The target is a type II toxin-antitoxin system VapC family toxin from a Chloroflexia bacterium.

Target sequence: MIFLDANLFLRFLVPPESPELQRFAVQARSLWRGIRERTVRATTSEVVLHEVCYVLHSPRQYGYDVPKIVKAVTSLVMLPGLDFPSGDRDIYLRALDLWSQHPKLGFADSVIAARCERAGHELATFDRHFQDLSFLQLWQPASSGTDGT

Starting minibinder: MSRREEAKAFAYDYFLFTMSIFTDFSEEELEEIFEDILDADPEEAREEAQEFVESAGDSADAGVVSRFLDFFLALLSPDDEDGDYLLEAFGEAA

Folding the sequences together gives this model.
């Protein structure tokens, strides 16, 4: 089984502008074709997917908008030759969908939200943009007693 | 299947995948565009590609689409050096 780093995604999703990058793009595309056709088995992690999404989005890097990143990464994550442990594929797909609906979250926070949703966890956070996710139960710090109701 | 036919099928798949992400064209429209580019002589192919970029959508996508098309035109060049480059990279990946 092959573990994919961020560059295998980037060399496929970013137009190559030098002969060296063109060779990498063809090699990356060939590997992704093998994953699609199930002749190659591969995996990756949310750390890698976060790096991919961050680099694609960053204005100092590639400046792709959120809908295009979500479409591109979803298309690759859905490929049958990518094998994820314990339903992580569904977590990443849900996270990409959440990020498209809430662009300010970013991929990493969207994964956090998706994991809490699946498991029924309360989320302890100081980050206010999670408040827009109605399905989340947000942990409240202990204060003077709750009301009697 | 010959190496040349395999390389064309590879370029076709790569074009369809990337353009389906960065444009709103249907798969059928993208197939027609790819065949038009392949059937054109080199100067006509670049004009077809430029018209495709102009029709593809907003300016942010147009820039990405244009740079991908430059890559595809270079890979599908009738120059044996560019054709050998594609076949070499494909053989290394196999």
């Amino acid at each position: 089984m092959i573990f994919l780093d961020a560059n295998l995604f980037l060399r496929f999703l970013v137009p190559p502008e030098s002969p060296e990058l063109q060779r990498f793009a063809v090699q990356a595309r060939s590997l992704w074709r093998g994953i699609r056709e199930r002749t190659v088995r591969a995996t990756t992690s949310e750390v890698v997917l976060h790096e991919v999404c961050y680099v694609l989005h960053s204005p100092r890097q590639y400046g792709y908008d959120v809908p295009k990143i979500v479409k591109a990464v979803t298309s690759l994550v859905m490929l049958p030759g990518l094998d994820f442990p314990s339903g992580d594929r569904d977590i990443y797909l849900r996270a990409l969908d959440l990020w498209s609906q809430h662009p300010k979250l970013g991929f990493a926070d969207s994964v956090i939200a998706a994991r809490c949703e699946r498991a029924g966890h309360e989320l302890a956070t100081f980050d206010r943009h999670f408040q827009d996710l109605s399905f989340l139960q947000l942990w409240q710090p202990a204060s003077s007693g709750t009301d009697g109701t | 299947m010959s190496r040349r036919e395999e390389a064309k099928a590879f370029a076709y798949d790569y074009f369809l995948f990337t353009m389906s992400i960065f444009t709103d064209f249907s798969e059928e429209e993208l197939e027609e565009i790819f065949e038009d580019i392949l059937d054109a002589d080199p100067e006509e192919a670049r004009e077809e590609a430029q018209e495709f970029v102009e029709s593809a959508g907003d300016s942010a996508d147009a820039g990405v689409v244009s740079r991908f098309l430059d890559f595809f035109l270079a890979l599908l060049s009738p120059d044996d050096e560019d054709g050998d480059y594609l076949l070499e990279a494909f053989g290394e990946a196999a």

All structures here, and all verdicts on whether a change helps binding, are computed rather than measured.

## Trial 1: F68P

Does the binder's F68P variant lose predicted affinity for the target?

Result: Yes, a great deal. F68, in the binder's helix 4, lies against target L13, V14 and P15, and with proline the binder cannot be placed reliably. Proline removes the aromatic ring and disrupts helices, and either could be responsible. The starting sequence remains the working design.

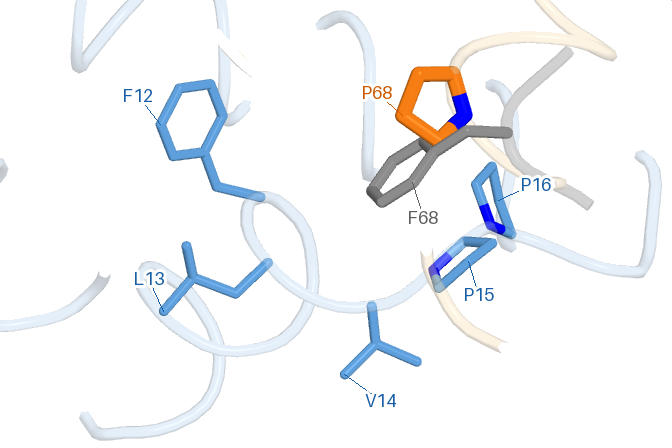
F68P laid onto the earlier pose near target L13, V14 and P15, with the old side chain gray, the new one orange and target residues blue. In every panel, a dashed line is a polar contact in that particular model; only those that persist from model to model count as bonds in the text.

## Trial 2: F71Y

If we make F71Y, do we lose affinity?

Result: Yes, predicted affinity falls. F71, also in helix 4, rests on target P16, Q22 and V26, while the tyrosine variant has no dependable binding pose. The added hydroxyl may be hard to accommodate against this largely nonpolar patch. We keep F71.

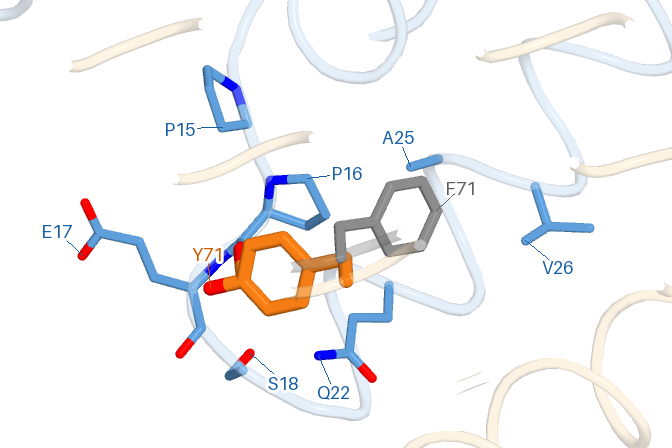
F71Y beside target P16, Q22 and V26.

## Trial 3: V64L

Would leaving out V64L mean missing a better binder?

Result: Yes, it is predicted to bind better. Valine at this helix 4 position touches target P15 and Y64. Leucine keeps both and reaches target K68, so the longer side chain probably fills the space more fully. Elsewhere, binder T18 gains a hydrogen bond to target R29, while binder Y14 loses its packing on target F12. V64L joins the working design.

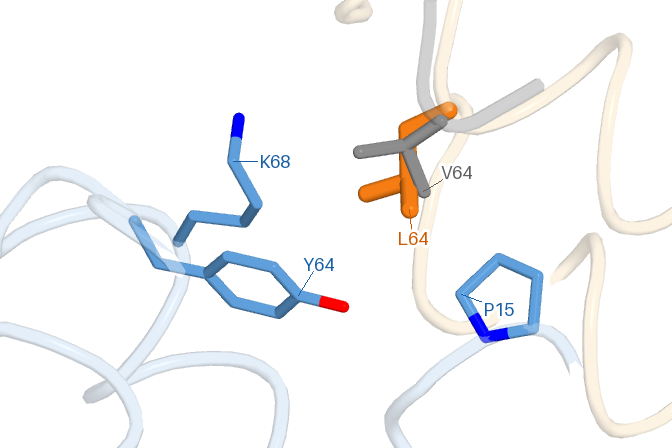
V64L among target P15, Y64 and K68.

## Trial 4: F68W

Is the F68W variant better, worse or tied?

Result: Better, by prediction. Tryptophan meets the same target residues as phenylalanine, L13, V14 and P15, and its broader ring plausibly covers this hydrophobic stretch more completely.

Helix 1 adjusts too. Binder Y14 returns to target F12 and hydrogen-bonds to its backbone, and binder F17 picks up target L13. In exchange, F17 leaves target L79, binder I21 leaves target S75, and the T18 hydrogen bond disappears. F68W is carried forward.

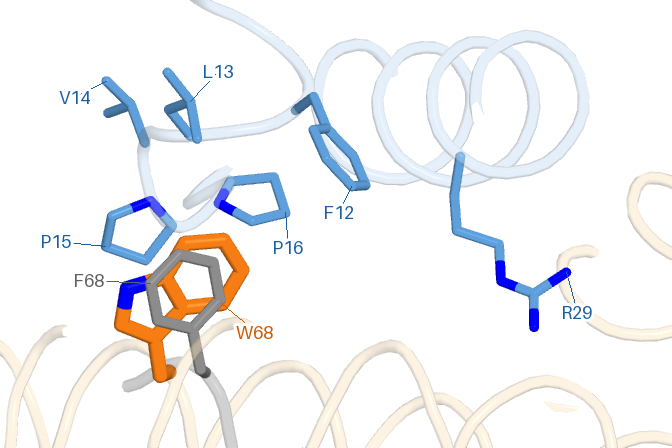
F68W against target L13, V14 and P15.

## Trial 5: F10V+Y14L+F71W

Does the F10V+Y14L+F71W variant lose affinity?

Result: Yes, the predicted loss is large. In helix 1, F10 lies on target V26 and R29, with a backbone hydrogen bond to R29, whereas valine only grazes target R33. Y14L retains R29 but gives up both the packing and the hydrogen bond at target F12.

W71 adds target A25 and R29 to phenylalanine's contacts, yet binder I21 slips off target K68 and K71. The bulkier ring may displace helix 1, but no single mutation can be blamed. None is kept.

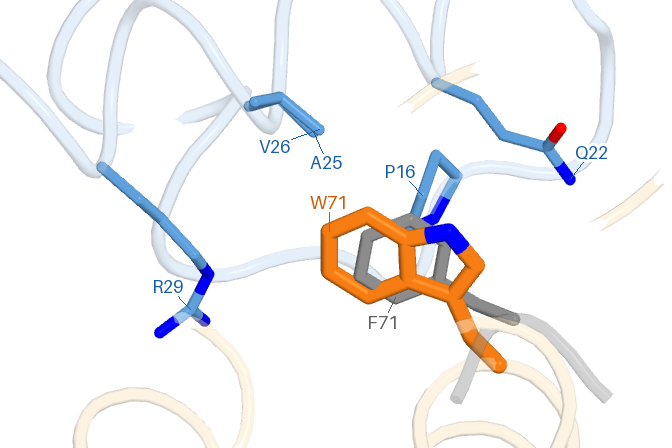
F71W, one of this trial's mutations, near target P16, Q22, A25, V26 and R29.

## Trial 6: F71K

If we make F71K, does binding weaken?

Result: Yes, predicted affinity drops sharply, and no trustworthy pose emerges. Lysine replaces the ring on target P16, Q22 and V26 with a flexible, charged chain. Burying that charge without an acidic partner is probably costly. F71 stays.

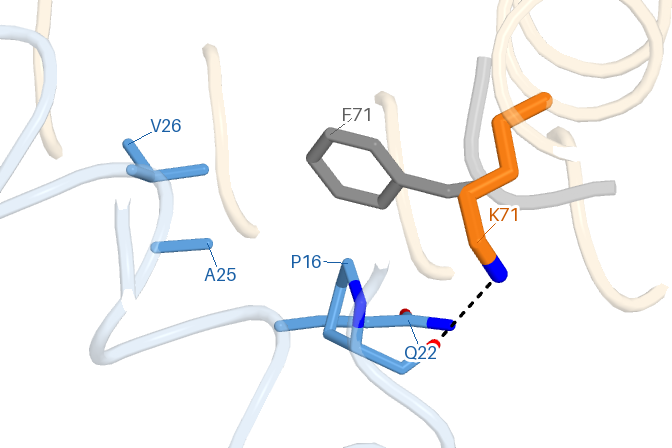
F71K near target P16, Q22, A25 and V26.

## Trial 7: Y85W

Would skipping Y85W cost us a better binder?

Result: No, predicted binding is about the same. In the working design, Y85 in helix 5 leans on target R23 and hydrogen-bonds to it. Tryptophan loses that bond but touches both Q22 and R23, perhaps an even trade. We keep Y85.

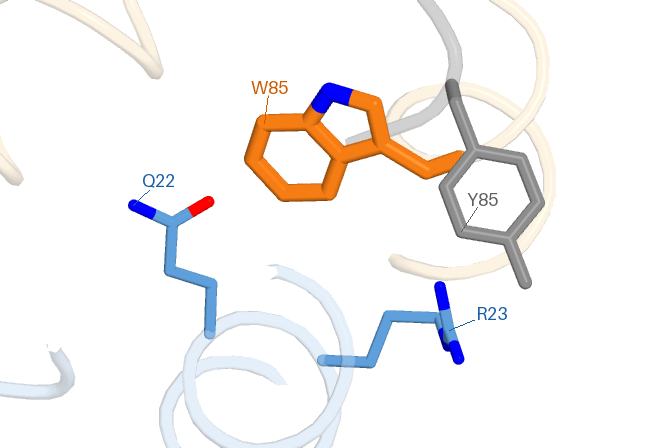
Y85W beside target Q22 and R23.

## Trial 8: F71I

Which tag fits F71I: better, worse or tie?

Result: Worse, by a wide predicted margin. The variant's pose is uncertain, so its contacts cannot be read. Isoleucine is hydrophobic but shorter and branched, which suggests that target P16, Q22 and V26 favor the flat shape of phenylalanine as well as its nonpolar character. The working design is unchanged.

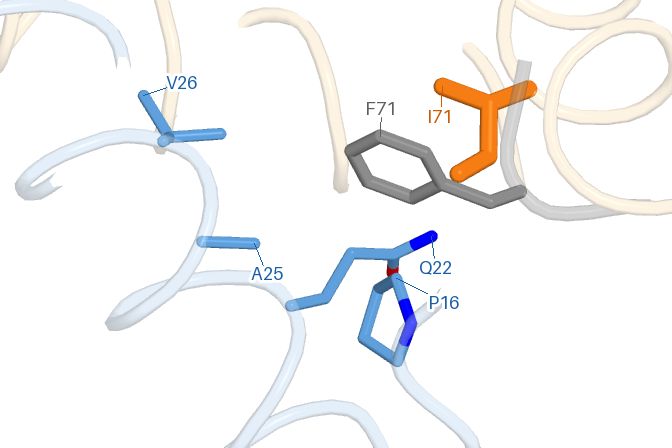
F71I near target P16, Q22, A25 and V26.

## Trial 9: F90D

Does the F90D variant give up affinity?

Result: No, predicted affinity is preserved. F90 in helix 5 sits on target V26, whereas aspartate merely brushes target S30. Binder L86 now contacts V26, which may make up for the missing ring. The mutation is not adopted here.

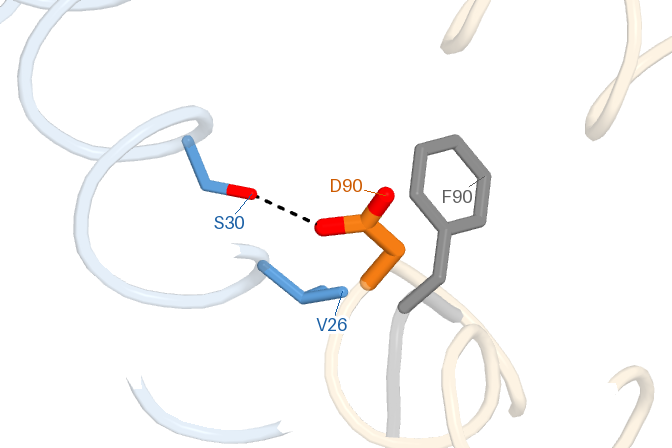
F90D near target V26 and S30.

## Trial 10: F10V+F90D+A93G

If we make F10V+F90D+A93G, do we lose affinity?

Result: No, we gain it in the prediction. V10 still touches target R29 but loses F10's backbone hydrogen bond there and its contact with target V26. D90 also leaves V26, and G93, in the binder's tail, loses alanine's faint contact with target S30. Meanwhile, binder Y14 gains target A25.

These mostly lost contacts do not readily explain the improvement, though removing bulky rings might let helix 1 settle. F90D alone was neutral and the others are untested singly, so credit goes to the combination. All three enter the working design.

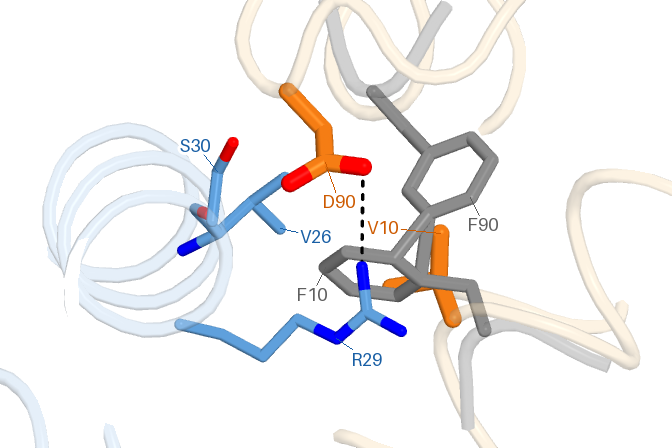
F10V and F90D around target V26, R29 and S30.

## Trial 11: Y85W

Would passing over Y85W in this new background mean missing a better binder?

Result: No, it is expected to bind about equally well. Y85 now only skims target R23, and tryptophan makes no lasting contact. The position appears peripheral, and Y85 stays.

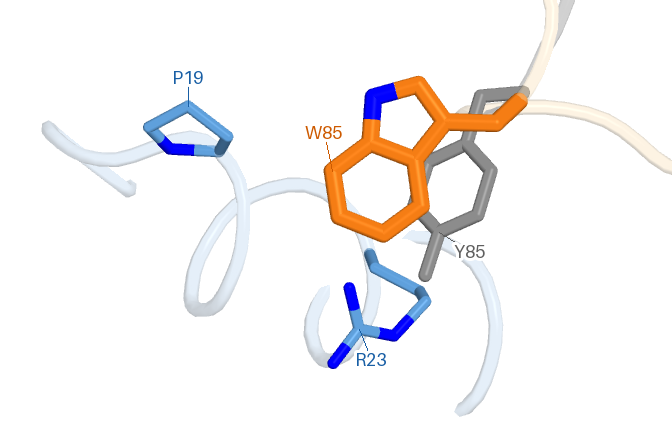
Y85W with target P19 and R23.

## Trial 12: L64F

Does L64F come out better, worse or tied?

Result: Much worse, as modelled. L64 lies against target P15 and Y64, while phenylalanine touches target Y64 and K68 and loses P15. Helix 1 suffers too: binder V10, F17 and I21 lose target R29, L13 and K71, respectively. The site seems to have room for more than valine, but not for a rigid ring. We keep L64.

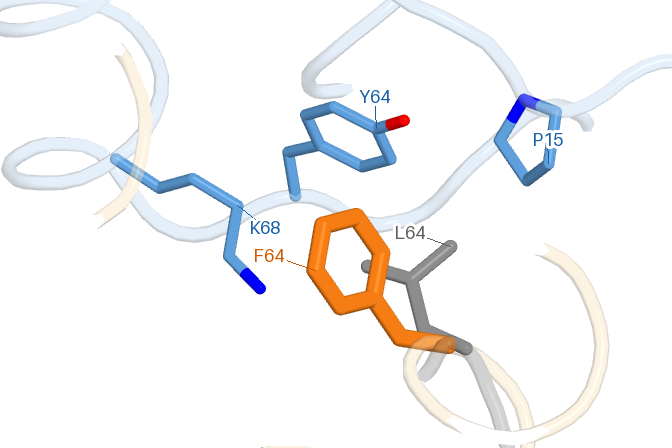
L64F among target P15, Y64 and K68.

## Trial 13: Y85W+A89V+A94R

Does the Y85W+A89V+A94R variant lose affinity?

Result: No, computed affinity holds roughly steady. In helix 5, W85 loses tyrosine's glancing contact with target R23, and V89 loses alanine's contact with target Q27. The binder's last residue has no stable target contact as either alanine or arginine. These positions seem to contribute little, and the mutations are set aside.

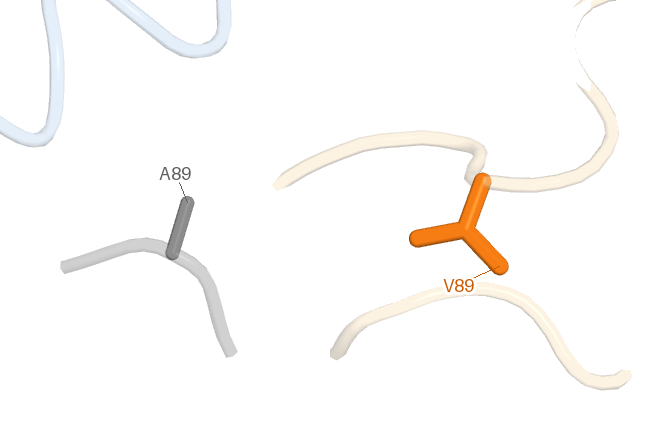
A89V with the old binder laid onto the new pose and no target residue close enough to draw.

## Trial 14: T18L+L86I+A89V

If we make T18L+L86I+A89V, does affinity fall?

Result: Yes, steeply in the prediction. T18 in helix 1 has no regular target contact, and leucine only brushes target F12 and L13. In helix 5, L86 rests on target Q22 and R23, but isoleucine just grazes Q22. V89 again loses target Q27.

Binder Y14, F17 and F71 also lose target A25, L13 and V26, respectively, suggesting a disturbed core. A89V was tolerated in the previous combination, so T18L and L86I are likelier causes, though neither is isolated. None is carried forward.

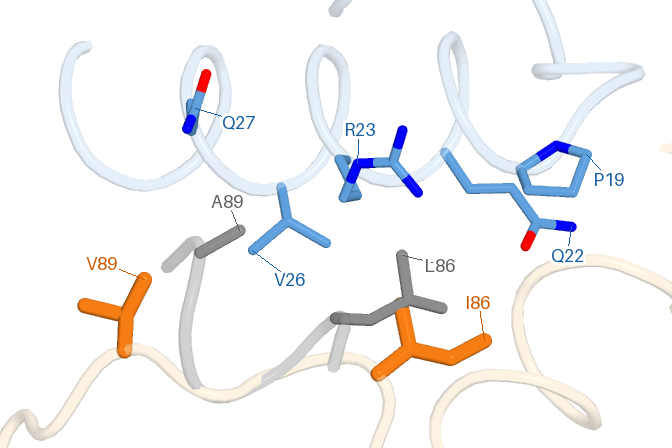
L86I and A89V near target Q22, R23, V26 and Q27.

## Trial 15: I21V+A89V+A94R

Would dropping I21V+A89V+A94R mean overlooking a better binder?

Result: No, predicted binding is much the same. I21 in helix 1 touches target K71 and A72, and the smaller valine keeps A72 while trading K71 for target K68. V89 loses target Q27, and R94 finds no steady partner. The similar hydrophobic side chain at position 21 seems to serve equally well in this combination. The working design stands.

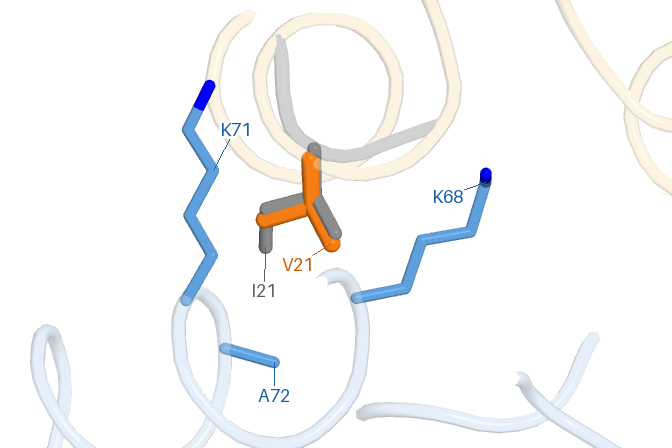
I21V beside target K68, K71 and A72.

## What this target wants

The best design comes from trial 10 and carries F10V+V64L+F68W+F90D+A93G. It has a confidently modelled interface and is predicted to bind far better than the start.

Final sequence: MSRREEAKAVAYDYFLFTMSIFTDFSEEELEEIFEDILDADPEEAREEAQEFVESAGDSADAGLVSRWLDFFLALLSPDDEDGDYLLEADGEGA

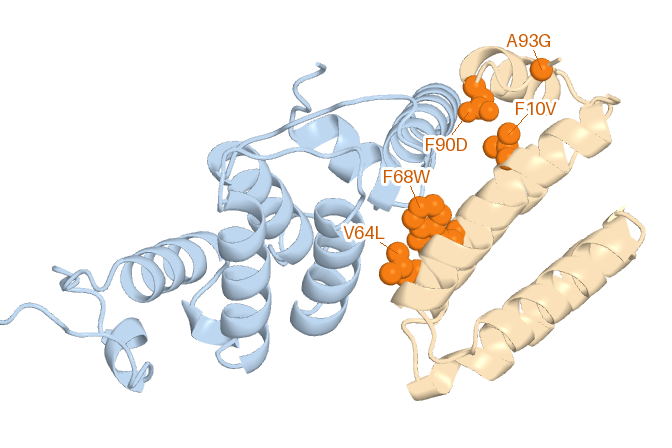
The final complex, with the target pale blue, the binder pale orange and side chains that differ from the start shown as orange spheres.

The predictions favor a closely fitted hydrophobic face on the binder's helix 4. That means a medium-sized aliphatic side chain, L64, against target P15 and Y64, and a broad aromatic, W68, over target L13, V14 and P15. F71, lying on target P16, Q22, A25 and V26, does better than every replacement tried alone.

Helix 1 supplies the other main surface. Binder Y14 packs on target F12 and hydrogen-bonds to its backbone, F17 covers target F12, L13, S75 and L76, and I21 and F22 reach the target's Y64-to-A72 region. Charges complement this packing, with binder D13 pairing with target R29 and R36, and binder R67 with target E17. These roles are read from the modelled structure, as none of these residues was changed alone.

The predictions argue against proline at binder position 68, phenylalanine at 64, and tyrosine, lysine or isoleucine at 71, as well as the combinations F10V+Y14L+F71W and T18L+L86I+A89V. They favor smaller residues at 10, 90 and 93 taken together, and show no benefit from the larger side chains tried at 85, 89 and 94.